The starting design was a nanobody that sat against a DUF3846 domain-containing protein from Bacillota, mainly through its CDR3 loop. All structures and effects on binding described here came from structure prediction, and none was measured in the laboratory.

Target sequence: MKCLLIRPGQQPEEAVISDDLQSIQRFLGGPVEAIPFSLDWAAILSNANGPFHEEAEPNRVHKGEMIYGPFLVVGAARTRYKSLNAEQMERYKDMFRLDGDGE

Starting nanobody: QVQLVESGGGLVQTGDSLRLSCAASGRRLSLRQMGWFRQAPGKERELVAAIFGDGDDTYYADFAKGRFTISRDNAKNMLYLRMSSLKPEDTAVYYCAATNPFPLFLSPGWYMYWGQGTQVTVSS

Backbone model:
């Protein structure tokens, strides 16, 4: 599935990952925590152990909470994850874009 | 992070009803999608029913429709399966499972937390 990959300190990048739990967990380095977007068919997938992992690097703040380590933004349907469409891809790139000297 | 314990299994006769219970403990239980799965001897684990949130979205396998009802009580951290019109082919170990709040996954491969199971045996 086509998704957005966001690493600590890096700009969002497009990625392709298998849409199975084992592949996603292996990529994230732990159990998956999903945070759905309230107004879109999409979710953040992050390492559920990230806040408790001593080596986890702070990445982005979302809804007042810190996300640790790399995370994915994926599309969703009622019963599965799916690829982001082109509009979603640009929307979430803009949402998680790091500004240069603009902090 | 999540612990699940099933109860309420046993030996019953064809046509009987039975209620399975699952006690859950751990983080963010009220937000999690939960489900009942079953495994008969020599067969793969299969979905019986799944429930999201406060019960506003549910899914039933075809064999369960009209006979089984999934429900949850978030105040008590309990998941239930009410089974009626039981048949010998319903004989299996029944498992409680949990995963992330969304989407409503139908495959056991998407469930991260599992109970130890409770045996249901339906005699003819």

Numbering runs sequentially along each chain and follows no antibody scheme. In CDR3, Phe102 lay against target Pro36, Trp41 and Ala76, while Pro103, Phe105 and Trp110 gathered around target Tyr81. Arg28 of CDR1 formed a salt bridge with target Glu33, and Asp57 of CDR2 formed another with target Arg78.

The first candidate, N100R/F105M, ranked lower than the starting design. Binder Asn100 had hydrogen-bonded to the backbone of target Val32 and Ala34, and Phe105 had rested on target Tyr81. The variant could not be placed reliably, so its contacts were unknown and neither substitution could be singled out.

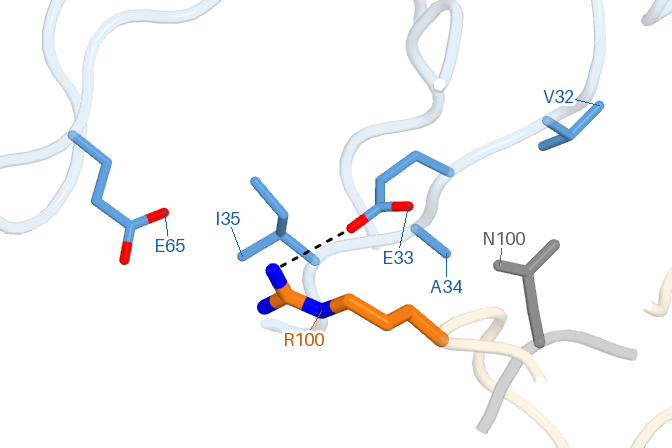
N100R beside target Val32, Glu33 and Ala34, with the old side chain in gray, the new one in orange and target residues in blue. Dashes in these pictures mark polar contacts in a single prediction; only those that persist from model to model count as bonds in the text.

G53S/M112Q was expected to enhance affinity and became the best design so far. Binder Met112 had leaned on target Leu21. Glutamine kept that contact, reached target Val32, and hydrogen-bonded to both Gln25 and the Val32 backbone. Its amide probably satisfied polar groups that methionine could not. Position 53 in CDR2 made no persistent contact before or after, which pointed toward Gln112, although the substitutions were not tested separately.

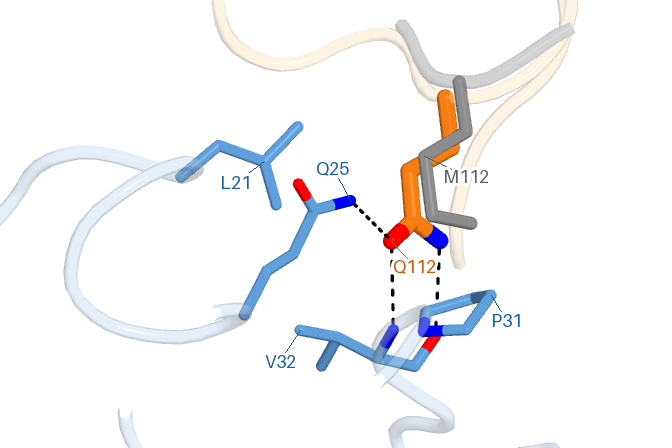
M112Q with target Leu21, Gln25, Pro31 and Val32.

W110Y was strongly disfavored by the calculation. The binder's tryptophan had spanned target Asp19, Asp20, Leu21, Ile24 and Tyr81, and with tyrosine no dependable binding mode emerged. A single ring was probably too small to cover the surface that the indole had bridged.

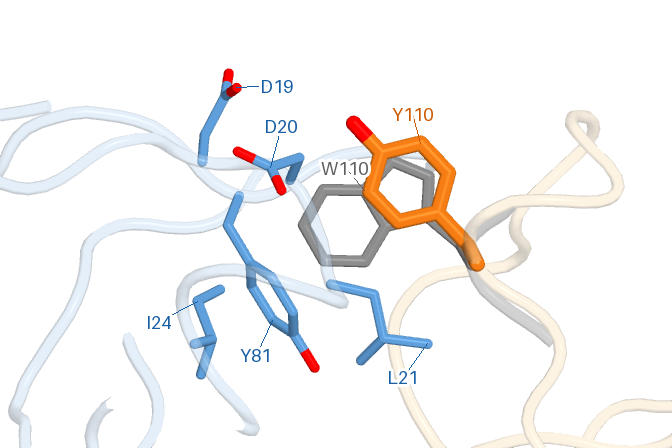
W110Y with target Asp19, Asp20, Leu21, Ile24 and Tyr81.

N100M/G109D ranked far higher, and both substitutions were carried forward. Binder Met100 gave up the asparagine's hydrogen bonds to the target backbone and packed against Val32, Ala34 and Tyr81, a largely nonpolar patch that plausibly suited a flexible hydrophobic side chain. Asp109, like the glycine before it, only grazed target Leu21. Elsewhere, binder Arg27 came to rest on target Phe52, while Asp57 and Thr58 of CDR2 let go of target Arg78. The methionine's packing was the likelier cause, but a share for Asp109 could not be excluded.

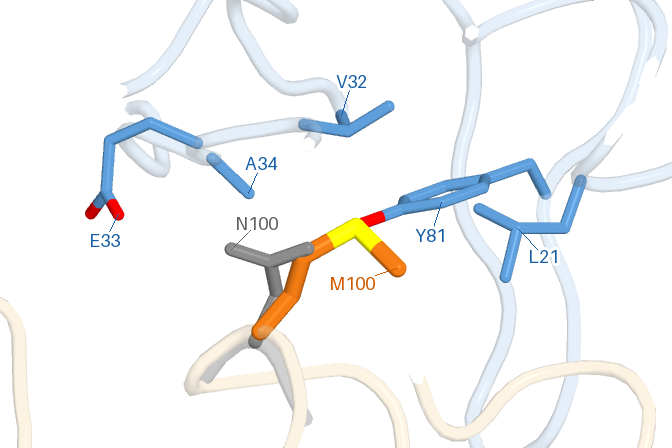
N100M among target Val32, Glu33, Ala34 and Tyr81.

Y59R/P103R was expected to reduce affinity sharply. Binder Pro103 had nestled along the target from Arg78 to Tyr81. Arginine instead contacted Ala76 and Tyr81 and hydrogen-bonded to the Ala77 backbone, and binder Phe102 lost its backbone hydrogen bond to Tyr81. At binder position 59, previously without a stable contact, arginine brought a positive charge near target Arg78. Either repulsion or the disturbed loop could have outweighed the return of the binder's Asp57 salt bridge.

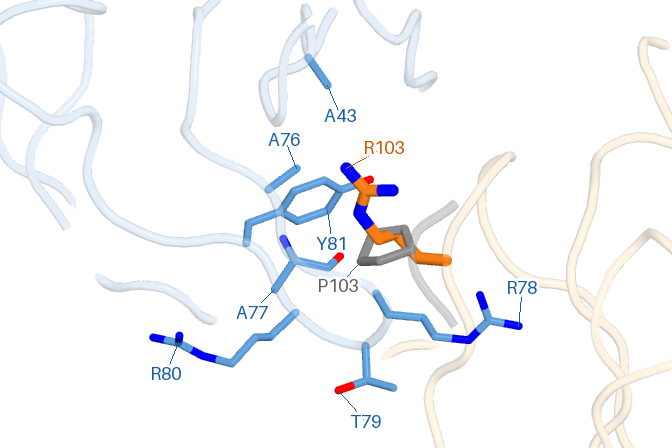
P103R along the target stretch from Ala76 to Tyr81.

The calculation favored L104S, which joined the best design so far. Binder Leu104 had made a main-chain hydrogen bond with the backbone of target Arg78 and laid its side chain on Thr79. Serine kept the bond and shed the packing. No new contact explained the gain, though a small polar residue may simply have been easier to accommodate beside this polar target loop.

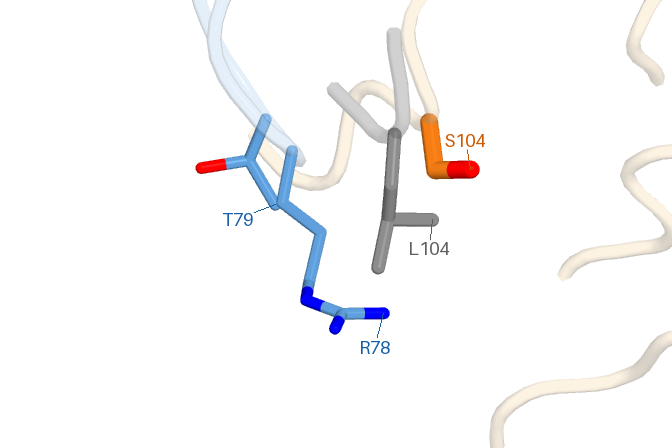
L104S next to target Arg78 and Thr79.

S104T/D109I ranked lower and was not kept. Binder Thr104 preserved the backbone bond to target Arg78, and Ile109 brushed target Leu21 as lightly as aspartate had. With the contacts essentially unchanged, the reason remained unclear.

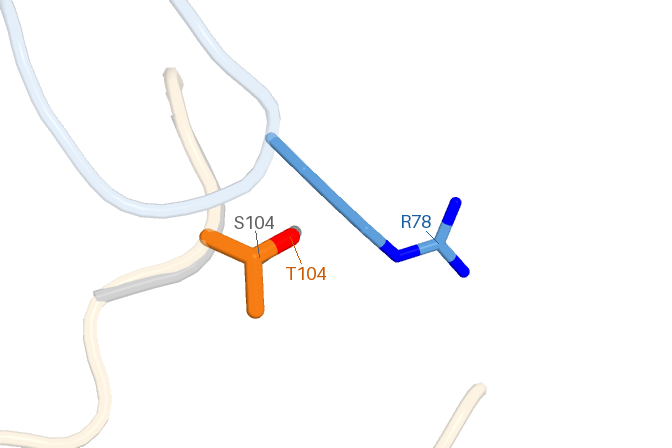
S104T next to target Arg78.

R27I/Y111H ranked far below the best design so far. Binder Arg27 had lain against target Phe52, whereas Tyr111 had only skimmed target Leu21. Arginine's flat, charged end suits an aromatic ring, so its loss may have mattered, but the modelled complex was too uncertain to separate that from an effect of His111 on CDR3.

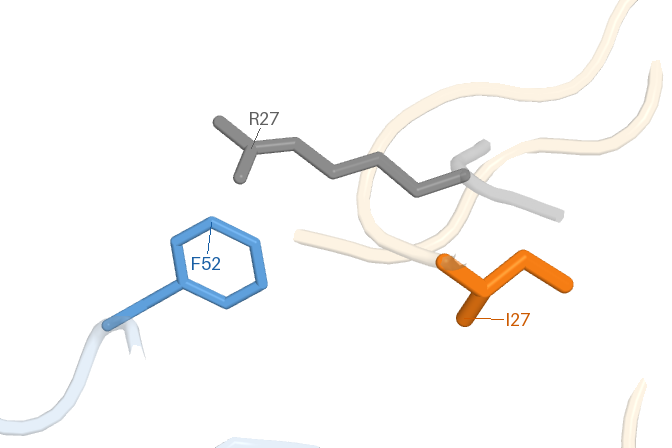
R27I beside target Phe52.

For F102P/P103V, a large reduction in affinity was expected. Binder Phe102 had covered target Pro36, Trp41, Ala43 and Ala76 and made a backbone hydrogen bond to Tyr81, with Pro103 against target Thr79, Arg80 and Tyr81. The candidate found no convincing placement. Proline lacks both an aromatic ring and a backbone NH, and moving it one position earlier probably also reshaped the loop.

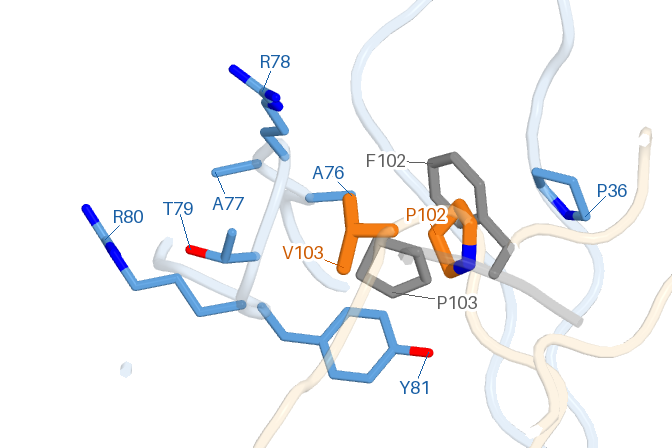
F102P/P103V with target Pro36 and Ala76 through Tyr81.

P101N was heavily disfavored. Binder Pro101 had made only glancing contact with target Glu33 and Ala34, whereas asparagine packed against Val32 and Tyr81 and hydrogen-bonded to the latter. In exchange, binder Met100 lost its packing on target Val32 and Ala34, despite a new backbone bond to Ala34, and Phe102 left target Trp41. The proline's value seemed to lie in positioning its neighbors.

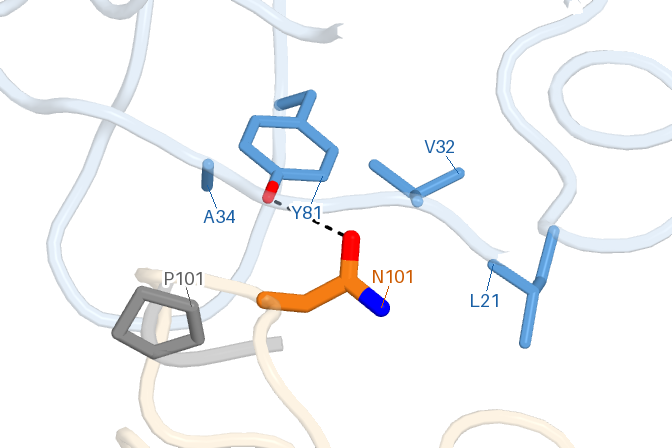
P101N near target Val32, Ala34 and Tyr81, with the old binder superimposed on the new pose.

P101L ranked far lower as well. Leucine reached target Leu21, Val32 and Glu33, but binder Met100 again came off target Val32 and Ala34, shifting to Ala48, and Phe102 again lost target Trp41. A polar and a hydrophobic replacement had displaced the same neighbors, which supported the idea that proline's constrained backbone organized the loop.

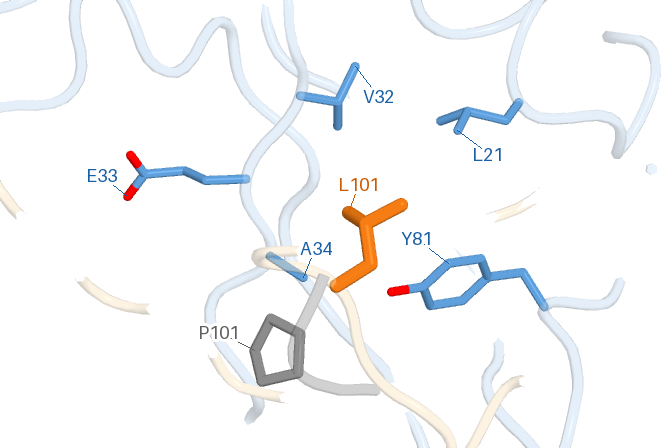
P101L near target Leu21, Val32 and Glu33, with the old binder superimposed on the new pose.

L106V/Y111K was expected to reduce affinity greatly. Binder Leu106 had packed against target Thr79, and Tyr111 had scarcely met target Leu21. Valine may have been too short, or the tyrosine may have braced CDR3 internally, but the prediction offered no trustworthy complex in which to check either idea.

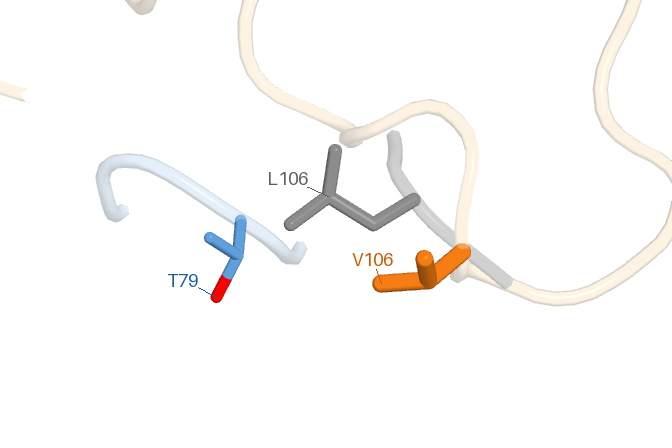
L106V beside target Thr79.

The calculation strongly disfavored P103F/F105L. Unlike the proline, binder Phe103 sat on target Leu21 and Val32, keeping Tyr81 but leaving Thr79 and Arg80. Leu105 made no lasting contact where phenylalanine had met target Tyr81. Binder Arg27 and Arg28 gained salt bridges to target Glu33 and Glu65, but the backbone bonds from Phe102 and Ser104 to the target disappeared. CDR3 had apparently slipped out of register.

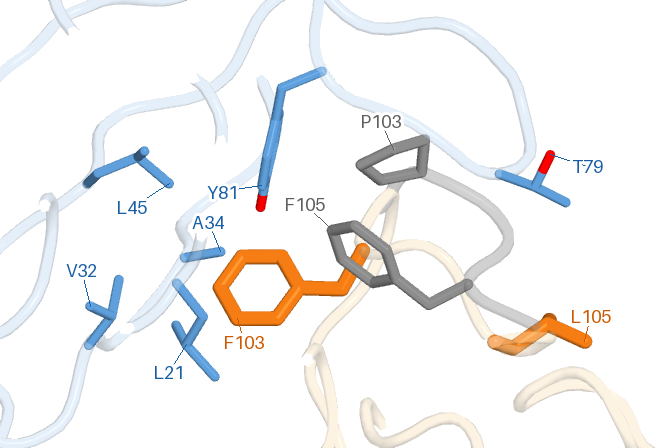
P103F/F105L with target Leu21, Val32, Thr79 and Tyr81, the old binder overlaid on the new pose.

R32L/F102H ranked far lower. It removed the charge that paired binder Arg32 with target Glu33 and put a smaller, more polar ring where Phe102 had covered the hydrophobic patch around target Trp41. No well-defined complex was predicted, and either loss could have been responsible.

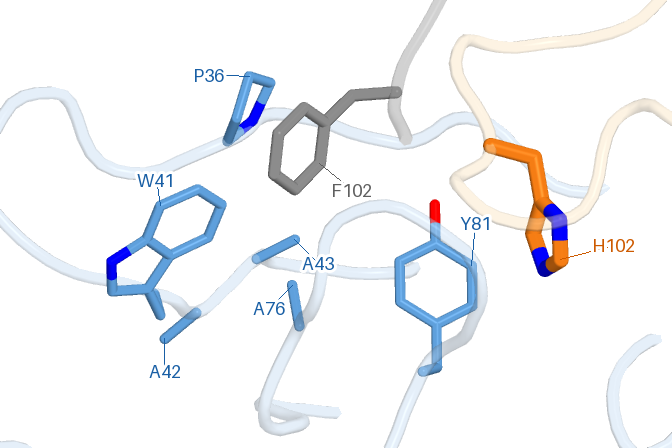
F102H with target Pro36, Trp41, Ala43, Ala76 and Tyr81.

S104L/Y113S was disfavored. Binder Leu104 kept the backbone bond to target Arg78, while Ser113 lost the tyrosine's faint contacts with target Pro31 and Ala48. The salt bridge from binder Asp57 to Arg78 reappeared. Leucine had already ranked below serine at position 104, so the reversal probably contributed, and the effect of Ser113 stayed unresolved.

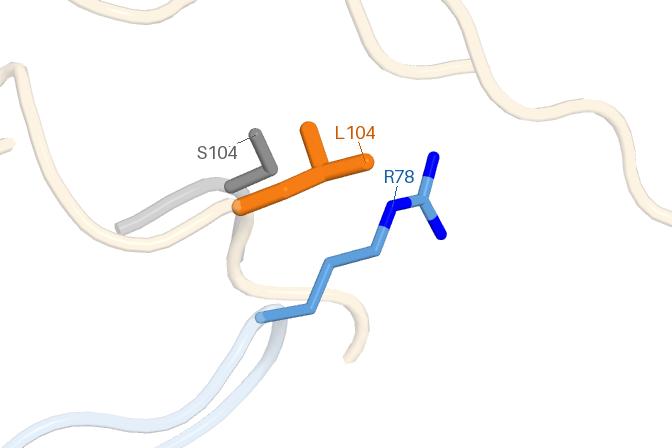
S104L next to target Arg78.

P103T/W110I was expected to reduce affinity by a wide margin. Binder Pro103 and Trp110 had both pressed on target Tyr81, linking the Thr79 and Leu21 sides of the site. The candidate could not be positioned with any certainty, plausibly because it had lost both the proline's rigidity and the indole's breadth.

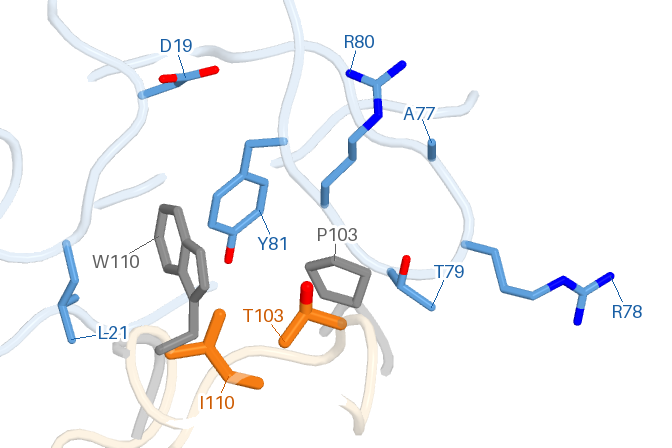
P103T/W110I with target Asp19, Leu21 and Ala77 through Tyr81, the variant overlaid on the earlier design's pose.

The best design overall carried G53S/N100M/L104S/G109D/M112Q. It ranked far higher than the start, and its interface was predicted with confidence.

Final nanobody: QVQLVESGGGLVQTGDSLRLSCAASGRRLSLRQMGWFRQAPGKERELVAAIFSDGDDTYYADFAKGRFTISRDNAKNMLYLRMSSLKPEDTAVYYCAATMPFPSFLSPDWYQYWGQGTQVTVSS

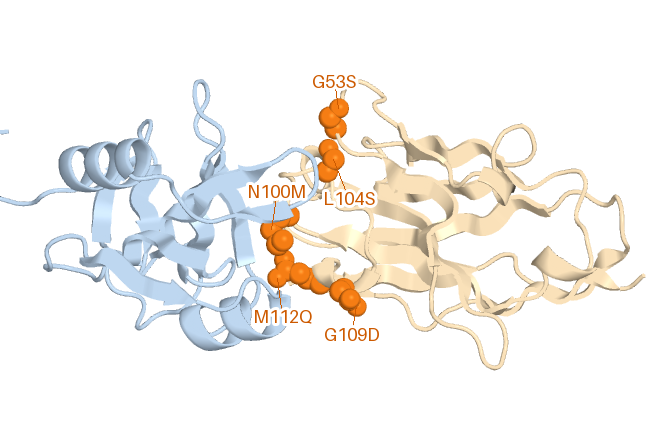
The final complex, with the target in pale blue, the binder in pale orange and side chains that differ from the start as orange spheres.

Against this target, the predictions favored a CDR3 built around target Tyr81: Phe102 on the patch of Pro36, Trp41, Ala43 and Ala76, a broad Trp110 reaching to Leu21, and prolines at 101 and 103 that probably held the loop's shape. Binder Phe105 and Leu106 added hydrophobic packing, and CDR1 contributed Arg27 on target Phe52 and Arg32 on target Glu33. The preferred designs had a flexible nonpolar residue at 100 facing target Val32 and Ala34, an amide at 112 facing target Gln25, and a small serine at 104, whose backbone bonded to target Arg78. Of these three, only serine was tested alone.

The predictions argued against shrinking the binder's aromatic residues, replacing either of those prolines, or, more tentatively, placing positive charge near target Arg78. Extra contacts and peripheral salt bridges did not compensate when the center of CDR3 lost its packing or its backbone hydrogen bonds.